Designing a nanobody against a DUF4258 domain-containing protein

The target is a DUF4258 domain-containing protein from Betaproteobacteria.

Target sequence: MGMPNQPLPFKLNDVNLLRLIREAAADTARVFITKHAKQRMRERKITPTQVHDCLRRGNVSEPAHATAKGDWQCSITWRNAGDEITVVTVLMRDENGDWVVVVTVF

Starting nanobody, numbered sequentially along the chain: QVQLVESGGGLVQAGGSLRLSCVVSGSVFSVNLTGWYRQAPGKQRELVAAILSSGTTHYVDSVKGRFTISKDNAKKTVYLQMNSLKPEDTADYFCNLEMLTRSGDEVWGQGTQVTVSS

The predicted pose of the binder on its target:
């Protein structure tokens, strides 16, 4: 109900970034898997379900950092049943809330 | 409804520069990603660079330091500045727009040819 009226903080540690990503990713309409990431998923035989699980249950594996434009980026890794996947994720905020963009996968 | 028109391609000697332009017309969802892709003869189309609606950029390794993606919101134009061009950069270059909608809509331009002679 409340709207985030503030830009993302200049200082956002791994724990807080992951929390924000998980909060936004709870609504799959807020998660955008790019065309490039979808191609990488086909190459690695990674499913959309695995990507969403990674966002919800994974841990930061490349530290949070701010981009020059005020977004935040990190890598999140999740291991399940002998499979390990890493998603490169950008969190961006606008007047409508937080968006999670999956830029690529490994 | 949404249309992309590329321009700026041409023939250039190795070491030279070109600037590609992608003019976007129509209504675009505020959260989007514009990318430049390229396709050389006999190869798959590959991402070169992308820019989020926020301005955050992404580059593939082969072009980092040589290519710069940027945008001018007032002109609804996305640019690809290509410096230090190599024969390996020879390809058709395509502008792509991805909109963050439930349907996952995307639009492609018709492409502009870049030929880099040795």
């Amino acid at each position: 109900m409340g709207m985030p009226n503030q830009p993302l903080p200049f200082k956002l540690n791994d724990v807080n970034l992951l929390r924000l990503i998980r909060e936004a990713a709870a609504d799959t309409a807020r998660v955008f898997i790019t065309k490039h990431a979808k191609q990488r998923m086909r190459e690695r035989k990674i499913t959309p379900t695995q990507v969403h699980d990674c966002l919800r249950r994974g841990n930061v594996s490349e530290p949070a950092h701010a981009t020059a434009k005020g977004d935040w980026q990190c890598s999140i890794t999740w291991r399940n049943a002998g499979d390990e996947i890493t998603v490169v994720t950008v969190l961006m905020r606008d007047e409508n809330g937080d968006w999670v963009v999956v830029v690529t996968v490994f | 409804q949404v249309q992309l028109v590329e321009s700026g391609g041409g023939l250039v000697q190795a070491g030279g520069s070109l600037r590609l332009s992608c003019v976007v017309s129509g209504s675009v969802f505020s959260v989007n990603l514009t990318g430049w892709y390229r396709q050389a003869p006999g190869k798959q189309r590959e991402l070169v660079a992308a820019i989020l609606s926020s301005g955050t950029t992404h580059y593939v390794d082969s072009v980092k330091g040589r290519f710069t993606i940027s945008k001018d919101n007032a002109k609804k134009t996305v640019y690809l500045q290509m410096n230090s061009l190599k024969p390996e950069d020879t390809a058709d270059y395509f502008c792509n727009l991805e909109m963050l909608t439930r349907s996952g809509d995307e639009v492609w331009g018709q492409g502009t040819q870049v030929t880099v002679s040795s």

Every structure and binding outcome here is computed, and none has been measured.

Is L33N/M99E expected to be affinity-enhancing or affinity-reducing?

Prediction: Strongly reducing. In the parent sequence, meaning the best design so far, Leu33 of the binder's CDR1 loop packs against target Thr34, while Met99 of CDR3 only grazes target Phe32. The candidate cannot be placed reliably on the target. Both mutations trade a hydrophobic side chain for a polar one, which may be costly to bury, but their effects cannot be separated.

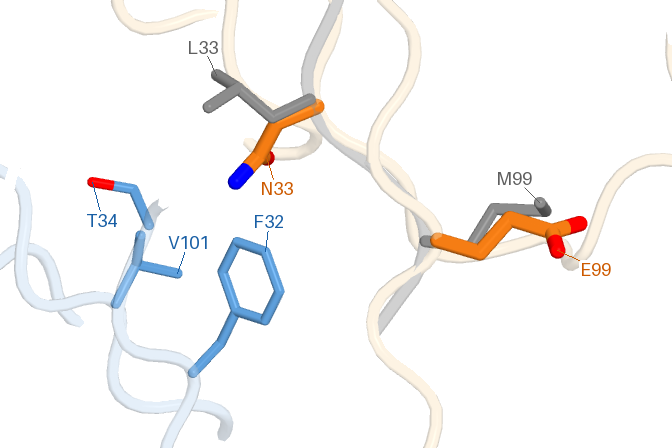
L33N/M99E laid onto the parent's pose near target Phe32, Thr34 and Val101, with old side chains gray, new ones orange and target residues blue. These views use one predicted model apiece and draw its polar contacts as dashes; the text follows the consensus of the predictions, so the two can differ.

How does F29V/S30L compare with the parent sequence in affinity for the target?

Prediction: It falls far short. In the parent's CDR1, Phe29 rests against target Trp99 and Ser30 lies at the fringe of target Asp94. The candidate has no dependable bound structure. Valine may be too short to reach the tryptophan, or leucine may suit the acidic neighbor poorly.

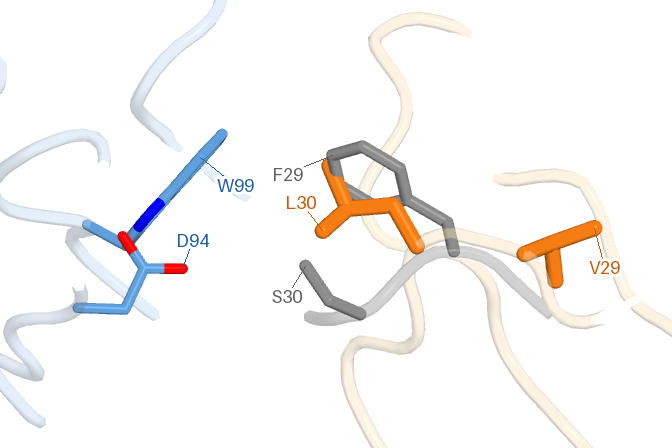
F29V/S30L laid onto the parent's pose, with target Asp94 and Trp99.

Does R102D/E106D help or harm binding?

Prediction: It helps. Both positions are in CDR3. Binder Arg102 only brushes target Ala29, and Asp102 makes no lasting contact. Binder Glu106 forms a salt bridge with target Lys35, and the shorter Asp106 keeps it while also packing against the lysine. Elsewhere, binder Phe29 loses its packing on target Trp99. A snugger fit at Lys35 could explain the gain, though neither mutation is tested alone. Both are carried forward.

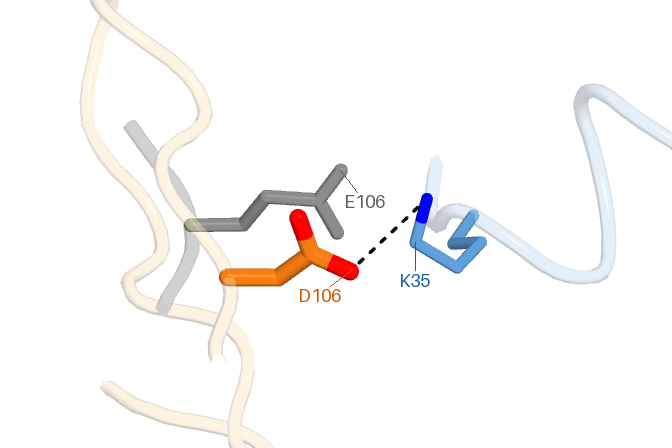
The E106D mutation beside target Lys35.

Only candidates that improve binding are worth keeping. Does T34L/T56S qualify?

Prediction: It does not; binding goes down. Binder position 34, in CDR1, has no steady contact with the target as threonine or leucine. In CDR2, Ser56 keeps the hydrogen bonds and packing that Thr56 makes with target Thr67 and Asp71. The contacts therefore do not explain the decline.

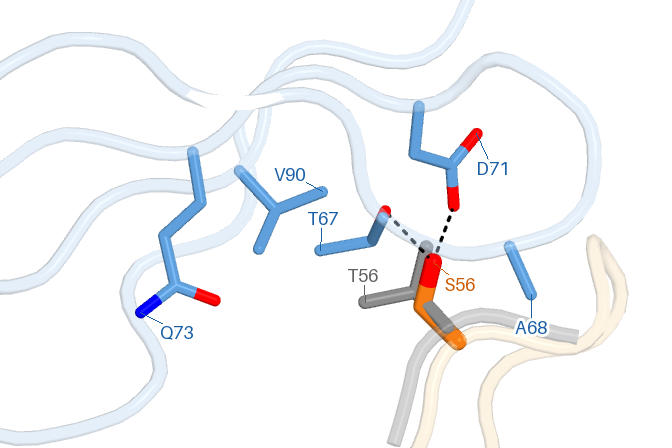
T56S among target Thr67, Ala68, Asp71, Gln73 and Val90.

Is T101K expected to raise or lower affinity?

Prediction: It is expected to raise it. In the binder's CDR3, Thr101 lies just within reach of target Phe32, and Lys101 forms no persistent contact at all. The benefit may be indirect, perhaps through the shape of the loop, but no new contact accounts for it. T101K joins the parent sequence.

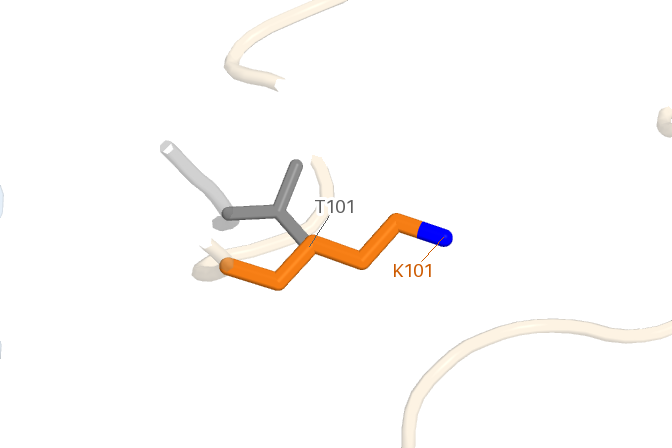
T101K, with no target residue close enough to be drawn.

How does L33K compare with the parent sequence?

Prediction: It binds far more weakly. The CDR1 leucine that packs against target Thr34 becomes a long, charged residue, and no reliable binding arrangement emerges. This time the mutation stands alone, so position 33 clearly matters. Its nonpolar packing is probably hard to replace with a side chain whose tip needs water or an acidic partner.

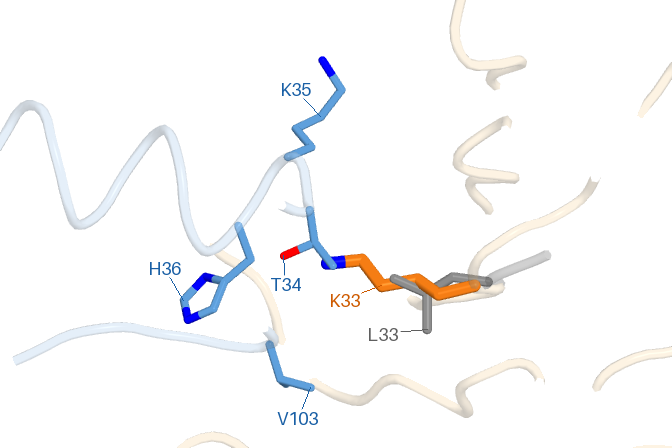
L33K laid onto the parent's pose, with target Thr34, Lys35, His36 and Val103.

Plainly put, does S54K/E98Q help or harm?

Prediction: It harms binding severely. In the parent, Ser54 of CDR2 hydrogen-bonds to target Asp71. Glu98 of CDR3 packs against target Phe32, Thr34 and Lys35 and hydrogen-bonds to the Lys35 backbone. The candidate's position on the target is uncertain. Lysine adds bulk and glutamine removes a negative charge, and this pair alone cannot show which matters more.

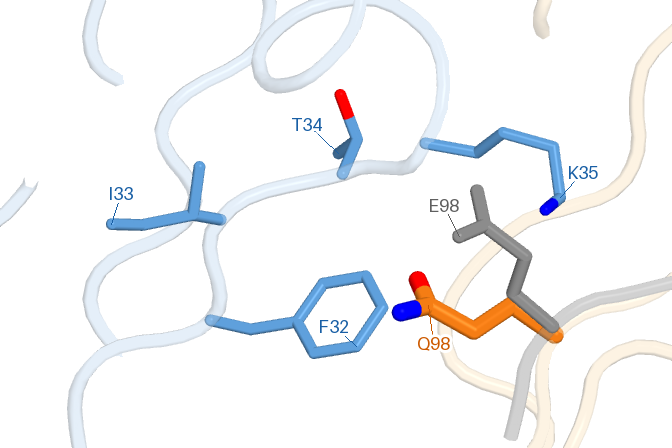
E98Q laid onto the parent's pose, with target Phe32, Ile33, Thr34 and Lys35.

Does L52F qualify as an improvement in binding?

Prediction: It does not; binding drops. Leu52 of CDR2 sits on a hydrophobic patch formed by target Val90, Met92 and Val101. Phe52 keeps these partners and also reaches target Val103, while binder Gln44 gains a hydrogen bond to target Gln39. The added contacts bring no benefit, perhaps because the rigid ring fits the patch less comfortably than leucine does.

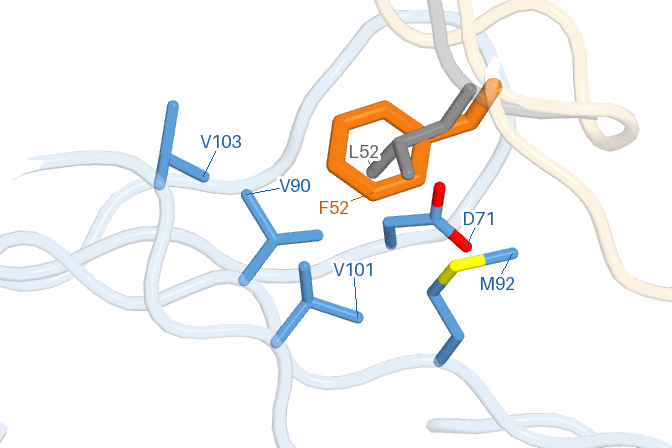
L52F with target Asp71, Val90, Met92, Val101 and Val103.

Is F29Y expected to enhance or reduce affinity?

Prediction: Neither. In the current parent, Phe29 of CDR1 again packs against target Trp99, whereas Tyr29 makes no steady contact. Losing that packing at little cost suggests that it is not a main anchor. The parent keeps its phenylalanine.

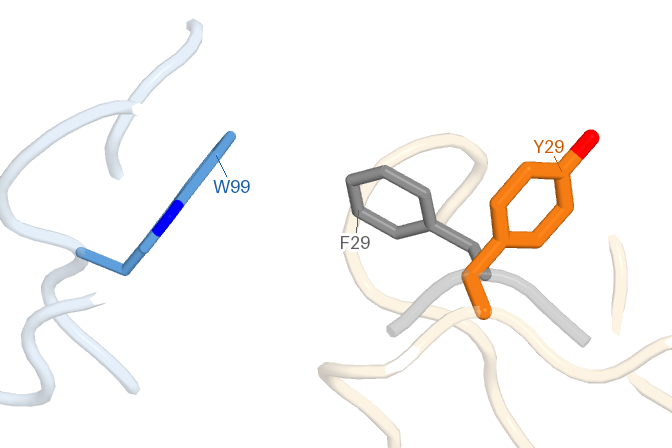
F29Y near target Trp99.

How does L52F/G55L measure up against the parent sequence in affinity?

Prediction: It falls well short, by a large margin. Both mutations lie in CDR2. Phe52 covers target Val90, Met92 and Val101, as leucine does. Binder Gly55 only skirts target Lys69, and Leu55 packs against it. The loss exceeds that of L52F alone, so G55L appears to add a cost of its own. Glycine allows backbone angles that leucine disfavors, and the loop may need them.

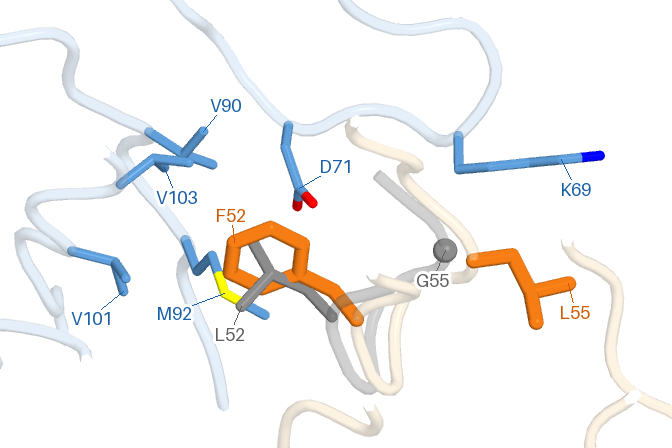
L52F/G55L with target Lys69, Asp71, Val90, Met92, Val101 and Val103.

Does D106Q help or harm binding?

Prediction: It harms. Gln106 in CDR3 still packs against target Lys35, but a neutral amide cannot form the salt bridge that Asp106 makes. Since both glutamate and aspartate form that bridge, negative charge is probably what this position contributes.

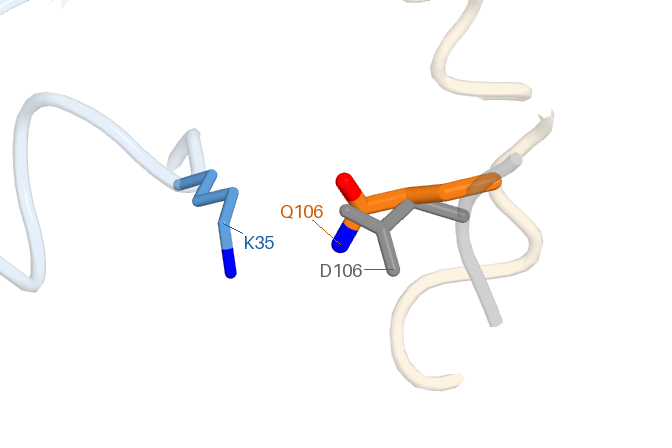
D106Q beside target Lys35.

If better binding is the requirement, does L52R/L100Q qualify?

Prediction: It does not; binding drops steeply. In the parent, Leu52 of CDR2 covers target Val90, Met92 and Val101, and Leu100 of CDR3 lies against target Phe32. No trustworthy complex is obtained for the candidate. Each mutation puts a polar group where a leucine meets a nonpolar surface, so either or both could be responsible.

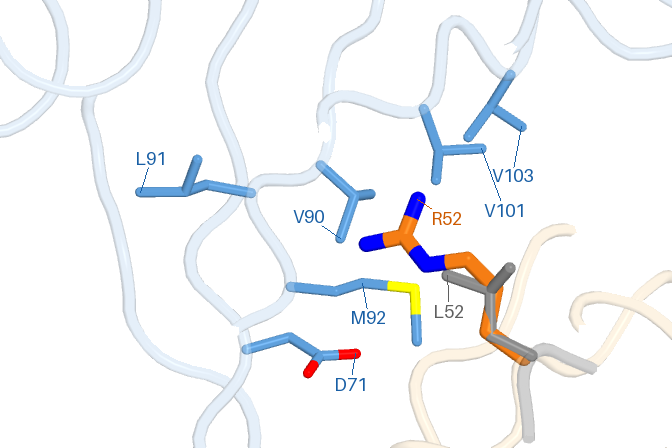
L52R laid onto the parent's pose, with target Asp71, Val90, Leu91, Met92, Val101 and Val103.

Is L33R expected to be affinity-enhancing or affinity-reducing?

Prediction: Sharply reducing. With arginine replacing the CDR1 leucine next to target Thr34, the binder again cannot be positioned with confidence. Lysine and arginine each fare badly alone, and asparagine does so as part of a pair. All are consistent with a need for a hydrophobic side chain here.

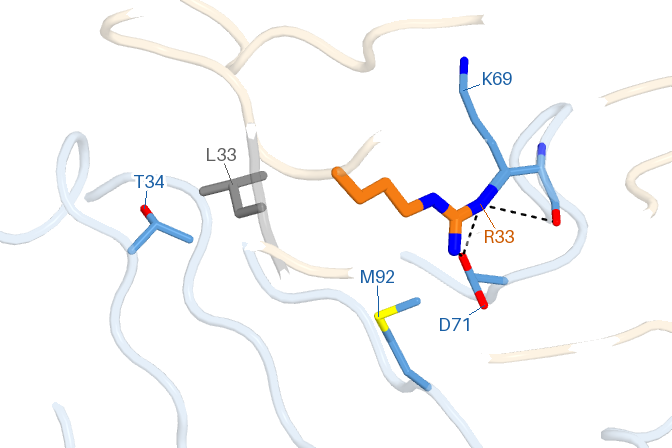
L33R laid onto the parent's pose, with target Thr34, Lys69, Asp71 and Met92.

How does V31S compare with the parent sequence in affinity?

Prediction: It outperforms the parent by a wide margin. Val31 of CDR1 packs against target Met92 and Trp99. Ser31 gives up the methionine contact, stays against Trp99, and hydrogen-bonds to target Asp94, Asn96 and Trp99. Other binder residues gain packing too: Ser54 on target Met92, Thr56 on target Val90 and Leu100 on target Trp99. The small hydroxyl side chain seems to satisfy polar groups that valine cannot, and may let the binder settle closer. V31S is carried forward.

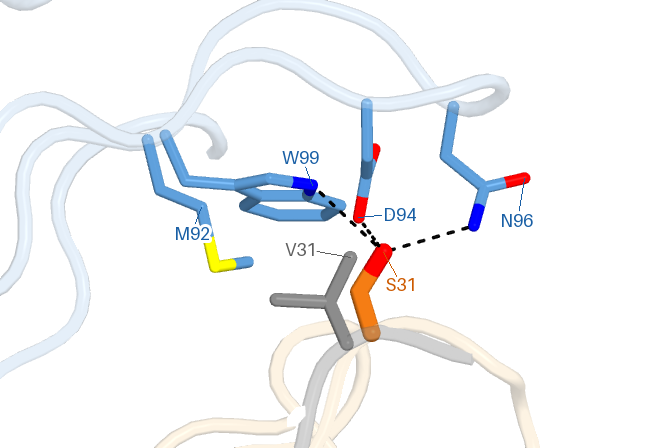
V31S with target Met92, Asp94, Asn96 and Trp99.

Does S54K help or harm binding?

Prediction: Neither, really. Ser54 of CDR2 hydrogen-bonds to target Asp71 and packs against target Met92. Lys54 keeps the packing, forms a salt bridge with Asp71, and hydrogen-bonds to the backbone of target Lys69 and Arg93. The cost of ordering a flexible side chain and removing its water may offset these gains. This tolerance points to E98Q as the likelier cause of the loss with S54K/E98Q, although that parent lacked Ser31. Ser54 stays.

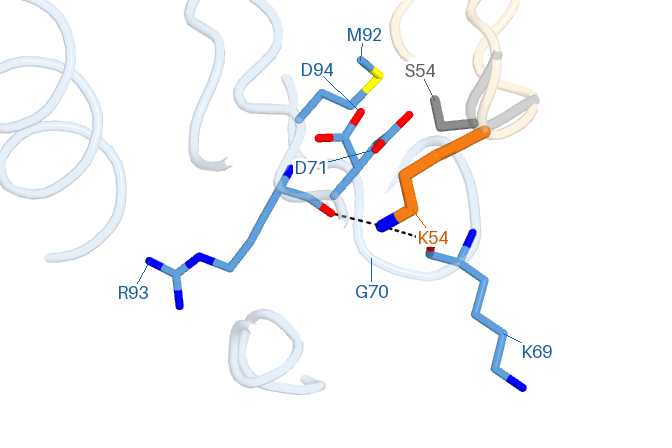
S54K with target Lys69, Gly70, Asp71, Met92, Arg93 and Asp94.

Does S31W/S54E qualify as an improvement in binding?

Prediction: It does not; binding goes down sharply. The parent's Ser31 in CDR1 hydrogen-bonds to target Asp94, Asn96 and Trp99, and its Ser54 in CDR2 to target Asp71. The candidate yields no credible placement. Tryptophan may be too large for the serine's site, and glutamate may be repelled by Asp71, but the two effects are not separated.

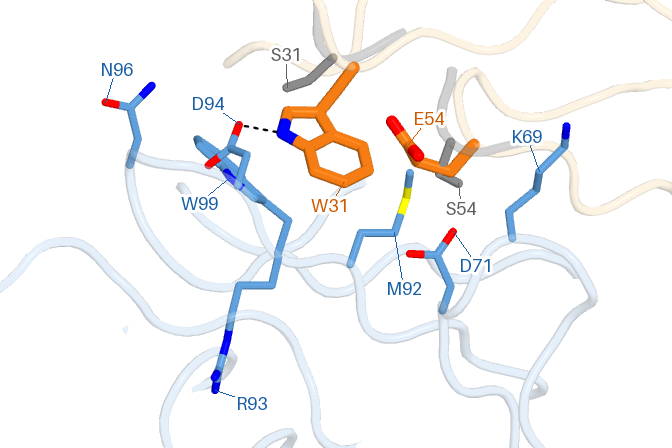
S31W/S54E laid onto the parent's pose, with target Lys69, Asp71, Met92, Arg93, Asp94, Asn96 and Trp99.

The best design overall carries V31S/T101K/R102D/E106D. It is predicted to bind far better than the starting nanobody, with a confidently modelled interface.

Final sequence: QVQLVESGGGLVQAGGSLRLSCVVSGSVFSSNLTGWYRQAPGKQRELVAAILSSGTTHYVDSVKGRFTISKDNAKKTVYLQMNSLKPEDTADYFCNLEMLKDSGDDVWGQGTQVTVSS

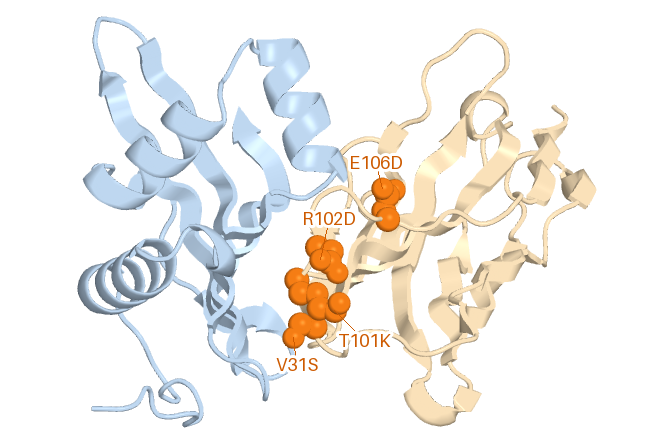
The whole final complex, with the target pale blue, the binder pale orange and side chains that differ from the start as orange spheres.

The predictions favor a binder that covers the target's nonpolar surfaces with leucines: Leu33 against target Thr34, Leu52 on target Val90, Met92 and Val101, and Leu100 against target Phe32 and Trp99. The evidence is most direct for Leu33 and Leu52, since position 100 changes only in a pair.

Around this core, they favor small polar side chains. Binder Ser31 brings the largest predicted gain, bonding to target Asp94, Asn96 and Trp99. Binder Ser54 and Thr56 supply hydrogen bonds to target Asp71, with lysine tolerated at position 54. Near target Lys35, the preference is for acidic residues, with binder Asp106 forming the salt bridge and, less certainly, Glu98 bonding to the backbone. Binder Lys101 is also favored, for reasons the contacts do not reveal.

The predictions argue against a positive charge at binder position 33, phenylalanine at 52, loss of the charge at 106, and probably bulk in place of Gly55. Large residues at 31, acids at 54 and polar residues at 52 or 100 are also suspect, though each is seen only alongside another mutation.